# Sequence changes in a minibinder for serine acetyltransferase

The target is serine acetyltransferase from an unclassified Rhodococcus, possibly just one domain of it.

Target sequence: MRDVELMRAMRYMRLAILRQFYLKFVGIIAGISIPPGVFGPGLSIPHYGSVIVNDKVRAGRFCRIHSGVNIGENRGSAPVLGDGVYFGPGAVAYGDIVIGNRCVVGANSVVNTSFGNDAVIAGAPAKQIGSSGIMSAMPAWIIKEMSDLVE

Starting minibinder: SKREELRQDLKIRLAVLKSLPFSKDQDQMEQLLSRLEEALNSDDDDELIEELASQFAEIAEEVGDERIEILGKQLAKKAKEAKKVRKEIREEQ

Folding the sequences together gives this model.
């Protein structure tokens, strides 16, 4: 229903080139399933692809989520994320866990335990492999903006 | 051990909670988190930890921040689980 309405609303685009971009845009949107209210302001999804987030997930500001990420519920509980959490491509997190502020979850990691602030997390099952946080994974201007706001 | 894993998870959750801003009752919540930190670091009775976590969760429900509320409920649940594990160990002796 919602997808049909969106496509219908975009139907009035008059330029053939804009219609081609519209079709690409709809296909990209169809691959992203993030309920409202899960993430705070400044969510960044830099690349097209499937992103699936359970509606019980709660996350802070300035998170960055790559394609193929799945953040899921287990036994009625879903992860709570801090501010500025980075999820690399294909990463999975699930269950009653906390991922602290400024954490980096490496590509294709599977996170099923809690991690504190500034952790660099990788593997399946994931382990902490560093403590530099998002400084290794996010653009400098995002890191600066987050640092100014945390004060 | 299972108890030590639960207590380590509680320490992690506590550290994340302390790094978040509170919109209401900040002094009371900070005092509870400080007392929880002391109890977790000193290997104090899991009953005290569960009581403090439950008190935090009750106040967190009134704050109006869903992330804080959820973190508080999860903290209390983990503390209750740690208390249960400690009790089972004592009863096996």
């Amino acid at each position: 229903m919602r997808d049909v309405e969106l496509m219908r609303a975009m139907r009035y685009m008059r330029l053939a080139i804009l219609r081609q971009f519209y079709l690409k845009f709809v296909g990209i949107i169809a691959g992203i399933s993030i309920p409202p209210g899960v993430f705070g302001p400044g969510l960044s999804i830099p690349h097209y692809g499937s992103v699936i987030v359970n509606d019980k997930v709660r996350a802070g500001r300035f998170c960055r989520i790559h394609s193929g990420v799945n953040i899921g519920e287990n036994r009625g509980s879903a992860p709570v994320l801090g501010d500025g959490v980075y999820f690399g491509p294909g990463a999975v997190a699930y269950g009653d866990i906390v991922i602290g502020n400024r954490c980096v979850v490496g590509a294709n990691s599977v996170v099923n335990t809690s991690f504190g602030n500034d952790a660099v997390i990788a593997g399946a099952p994931a382990k902490q492999i560093g403590s530099s946080g998002i400084m290794s994974a996010m653009p400098a201007w995002i890191i600066k903006e987050m640092s100014d706001l945390v004060e | 051990s299972k108890r030590e894993e639960l207590r380590q998870d509680l320490k992690i959750r506590l550290a994340v909670l302390k790094s978040l801003p509170f919109s209401k009752d900040q002094d009371q919540m900070e005092q509870l988190l400080s007392r929880l930190e002391e109890a977790l670091n000193s290997d104090d009775d899991d009953e005290l930890i569960e009581e403090l976590a439950s008190q935090f969760a009750e106040i967190a429900e009134e704050v109006g921040d869903e992330r804080i509320e959820i973190l508080g409920k999860q903290l209390a649940k983990k503390a209750k689980e740690a208390k249960k594990v400690r009790k089972e160990i004592r009863e096996e002796q």

Nothing here has been measured: the structures and all changes in binding are computed predictions.

1. What does R13A do to the starting design, our first parent? In binder helix 1, R13 forms a salt bridge with target D96, hydrogen-bonds to its backbone and rests against D96 and V98. The variant is predicted to bind far worse. It cannot be placed reliably on the target, probably because alanine has neither the reach nor the charge to engage D96.

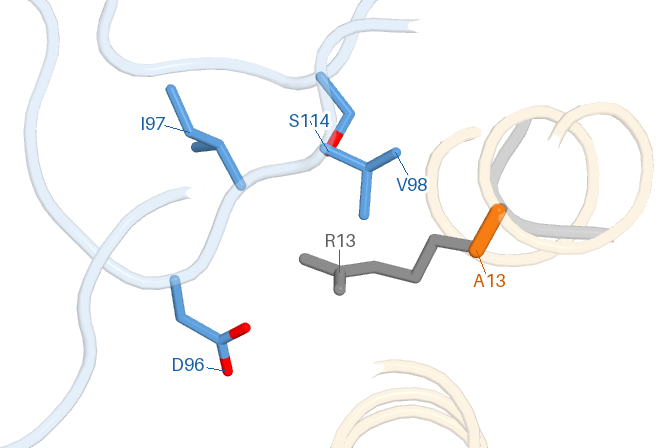
R13A near target D96, V98 and S114, with the variant overlaid on its parent's pose, the old side chain gray, the new one orange and target residues blue. Dashes in these pictures mark polar contacts in a single prediction; only those that persist from model to model count as bonds in the text.

2. How does R67Y/I70A fare in helix 4? Binder R67 lies against target R58, A59 and V80, hydrogen-bonds to the L81 backbone and pairs with D83, while I70 touches R58. The pair is predicted to impair binding severely. No trustworthy pose emerges. Losing the charge or the hydrophobic bulk could be responsible, but the two cannot be separated.

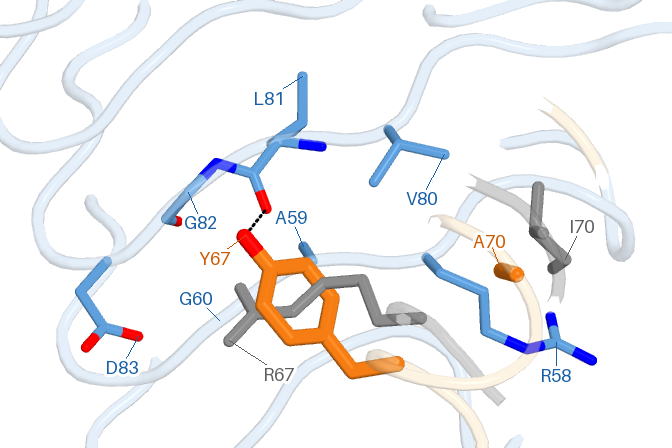
R67Y/I70A with target R58, A59, V80, L81 and D83.

3. Does side-chain shape matter in L71I? Binder L71, in helix 4, sits against target V80 and V98. The variant ranks better and becomes the parent. Isoleucine touches the same valines, while binder I70 now reaches V80 and binder K78 pairs with target D96. Branching closer to the backbone may let the helix settle more snugly.

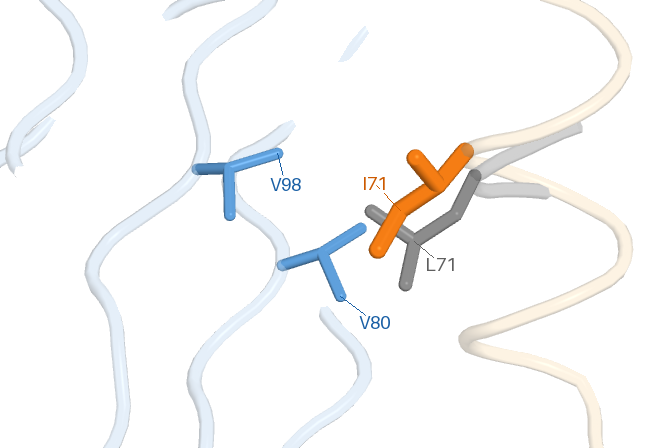
L71I with target V80 and V98.

4. What does R13A do in this new parent? Binder R13 still holds target D96 by charge and a backbone hydrogen bond, and touches V98. Again the replacement is expected to reduce affinity sharply. Alanine makes no lasting contact, and the links from binder D9 to target S114 and binder K78 to D96 disappear, although binder K77 picks up D96. The arginine seems to steady the surrounding interface.

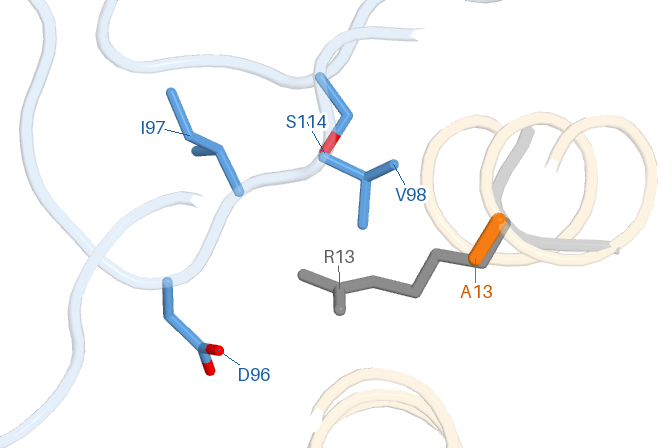
R13A with target D96, V98 and S114.

5. How does a hydrophobic replacement, Q74I, behave? In the parent, Q74 of helix 4 hydrogen-bonds to target S77 and leans on D96. This variant is predicted to bind worse. Isoleucine still touches D96, as binder R13 now does more closely, but it cannot make the hydrogen bond, a likely cost in this polar spot.

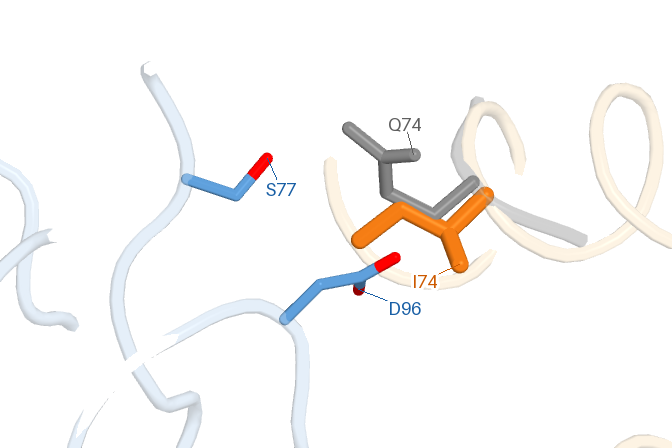
Q74I with target S77 and D96.

6. What about an acid, Q74E? It replaces the same neutral glutamine between target S77 and D96. The variant ranks worse than the parent. Glutamate loses the S77 bond and puts a negative charge beside D96, which presumably repels it.

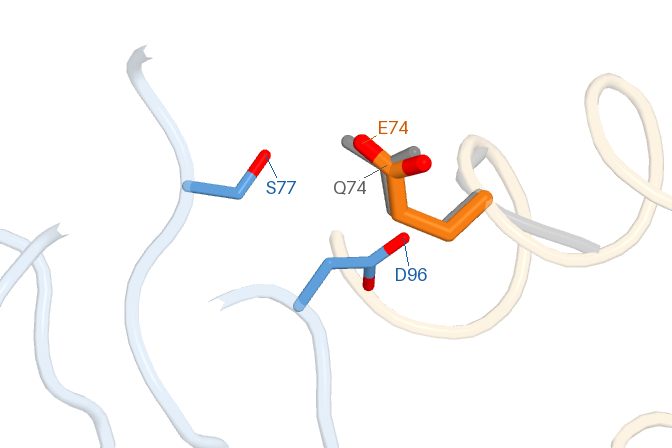
Q74E with target S77 and D96.

7. What follows from R13L/L14V? Binder R13 engages target D96 and V98, while its neighbor L14 has no regular partner on the target. Together they are predicted to impair binding greatly. Leucine keeps only V98, V14 stays out of contact, and binder D9 and K78 lose their bonds to the target. This echoes R13A, suggesting that hydrophobic contact cannot stand in for the hold on D96, though L14V may contribute.

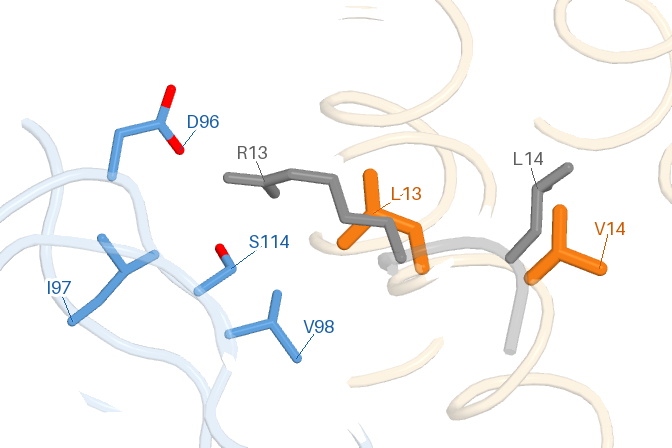
R13L/L14V with target D96, V98 and S114.

8. How does D45Q/Q74R compare? Binder D45 sits in a loop without consistent target contact, and Q74 touches target S77 and D96. The pair is expected to enhance affinity, and this variant becomes the parent. R74 forms a salt bridge with D96, while binder K78 loses its own, and hydrogen-bonds to the target's A78 backbone. Binder R13 also nestles against D96, and V16 reaches target G116. Q45 remains uninvolved, so arginine is the likelier cause, though neither replacement is tested alone.

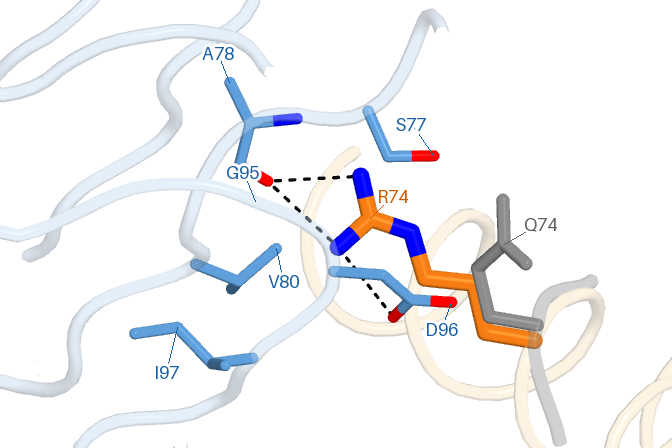
Q74R with target S77, A78 and D96.

9. What is the effect of L48D/R74M? Binder L48, in helix 3, has no stable target contact, whereas R74 bonds to target A78 and D96. The variant is predicted to bind worse. D48 stays off the interface, and methionine touches D96 without either polar bond. Binder K78 regains D96, but the added R13 and V16 contacts go. The missing charge is a plausible cause, though an acid at 48 could also unsettle the fold.

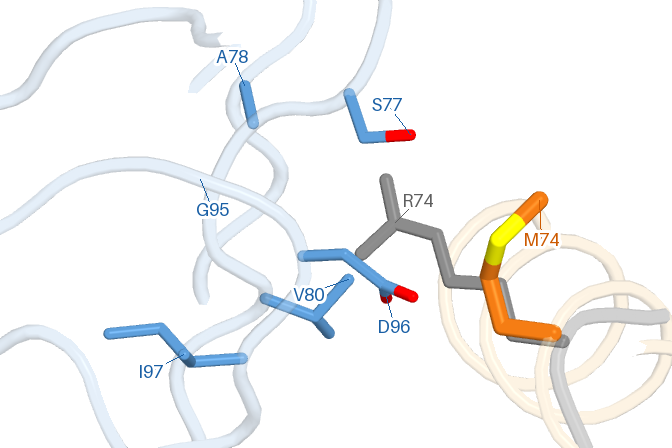
R74M with target A78 and D96.

10. What happens with I12L/I71W? Binder I12, in helix 1, rests on target S114 and F115, and I71 on V80 and V98. This combination ranks far worse. Both new residues keep those partners, but binder I70 loses V80. Tryptophan may be too bulky and push helix 4 outward, although I12L could share the blame.

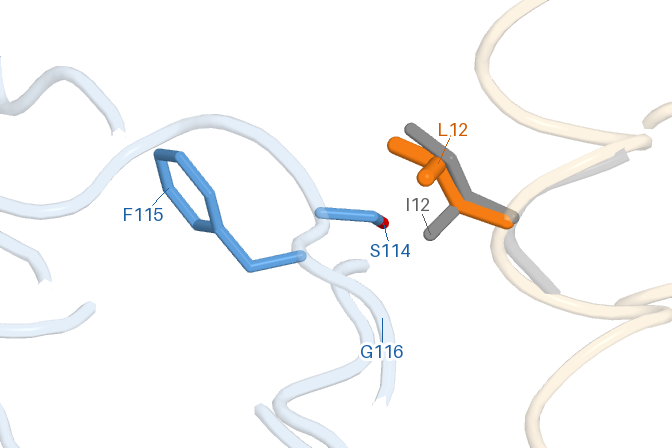
I12L with target S114, F115 and G116.

11. What does R74M do alone? The parent's arginine pairs with target D96 and hydrogen-bonds to the A78 backbone. The replacement is expected to reduce affinity. Contacts shift just as in variant 9, so L48D is not needed for a decline. A long, flexible side chain apparently falls short without arginine's charge and hydrogen bonding.

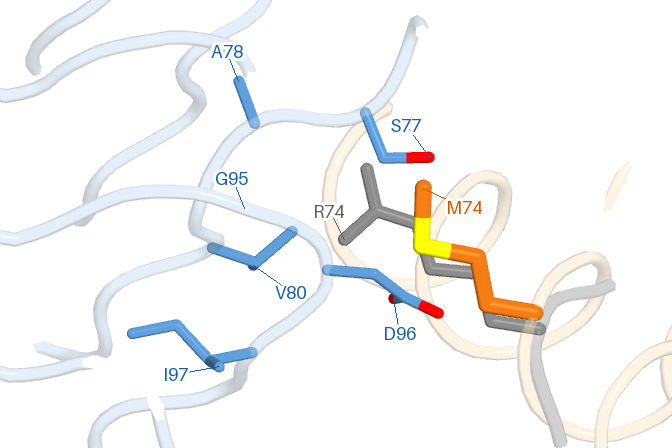
R74M alone, with target A78 and D96.

12. How does the aromatic replacement I71F perform? Binder I71 meets target V80 and V98. Phenylalanine is predicted to impair binding. It touches both valines, and binder R74 gains target S77, but binder I70 loses V80, as it does with tryptophan. The site seems better suited to a compact side chain than to a ring.

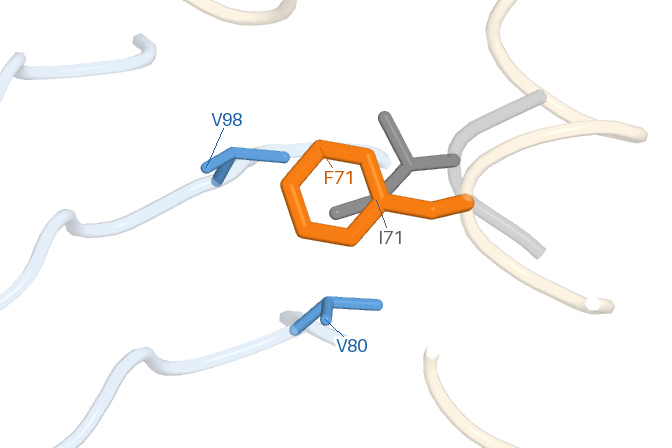
I71F with target V80 and V98.

13. Where does D9Q/R13M land? In helix 1, D9 hydrogen-bonds to target S114, and R13 engages D96 and V98. The variant ranks worse. Q9 loses S114, M13 only grazes V98 and binder V16 leaves target G116, while binder R74 gains a hydrogen bond to the target's I97 backbone. The lost polar bonds probably matter, but their shares are unknown.

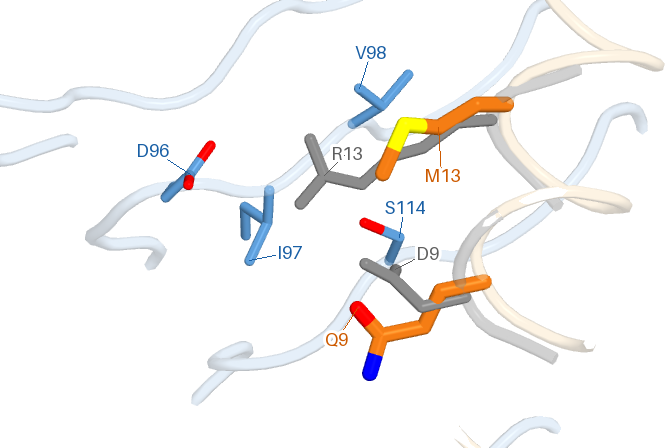
D9Q/R13M with target D96, V98 and S114.

14. What about R13K/V16I? Binder R13 holds both the side chain and backbone of target D96, and V16 lies against V98, G100 and G116. The pair is predicted to bind far worse. Lysine keeps the salt bridge and V98 but misses the backbone bond, and I16 keeps all of valine's partners. Arginine's extra hydrogen bonding may be needed, or isoleucine may crowd the glycines; the contacts alone do not explain so large a drop.

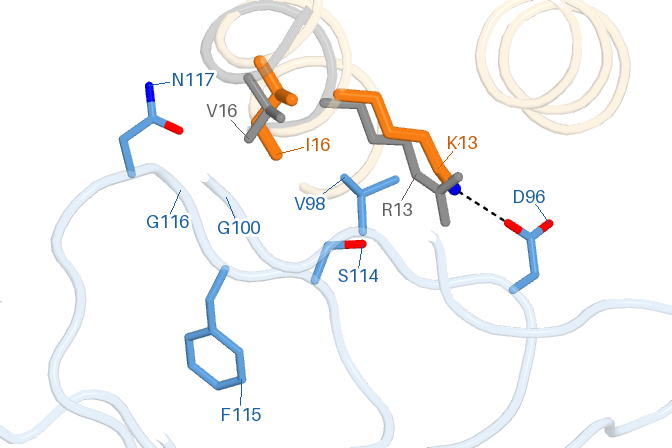
R13K/V16I with target D96, V98, G100 and G116.

15. Does L20M/I49V make a difference? Binder L20, in a loop, just brushes target N101, and I49 in helix 3 has no persistent target contact. The variant ranks about level with the parent, which is kept. Neither new residue engages the target steadily, so there is probably little to gain or lose.

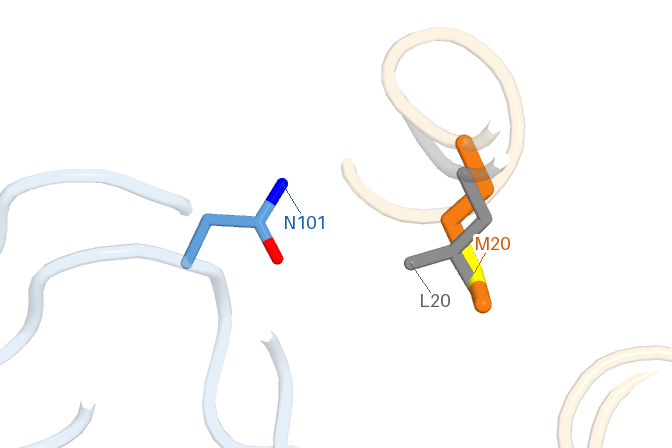
L20M with target N101.

16. And K78R? Binder K78, in helix 4, has only marginal contact with target D96. Predicted binding is essentially unchanged, and the parent stays. Arginine is just as peripheral, perhaps because binder R13 and R74 already occupy D96.

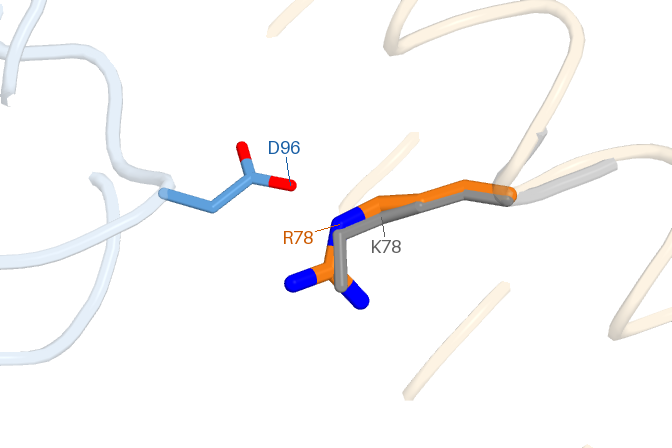
K78R with target D96.

The best design is variant 8, carrying D45Q/L71I/Q74R. It ranks far better than the starting design, and its interface is predicted with confidence.

Final sequence: SKREELRQDLKIRLAVLKSLPFSKDQDQMEQLLSRLEEALNSDDQDELIEELASQFAEIAEEVGDERIEIIGKRLAKKAKEAKKVRKEIREEQ

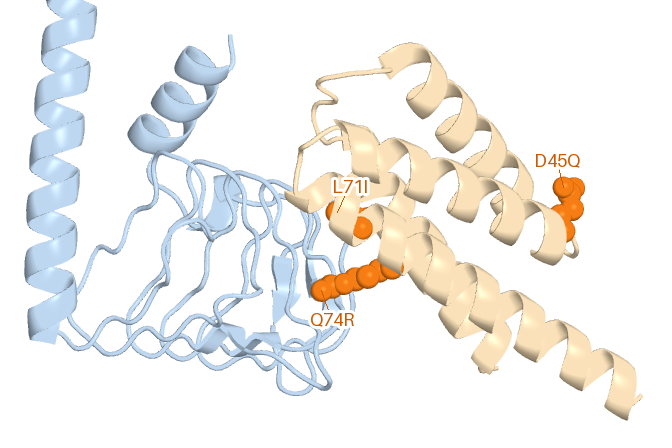
The final complex, with the target pale blue, the binder pale orange and side chains that differ from the start as orange spheres.

The predictions favor a binder that lays helices 1 and 4 across the target's loops and meets D96 with arginines at 13 and 74, each combining a salt bridge with a backbone hydrogen bond. Beside them, target V80 and V98 suit compact hydrophobic residues, with isoleucine the best tried at binder position 71. Binder I12, V16, R67 and I70 look worth keeping, although they are only changed in pairs. At the edges, binder D9 hydrogen-bonds to target S114 and S19 to N101 and N117, while binder E66 pairs with target R58; S19 and E66 are untested.

The predictions argue against replacing R13, placing an acidic or hydrophobic residue at 74, or putting an aromatic ring at 71. Conservative replacements at binder positions 20, 49 and 78 are expected to change little.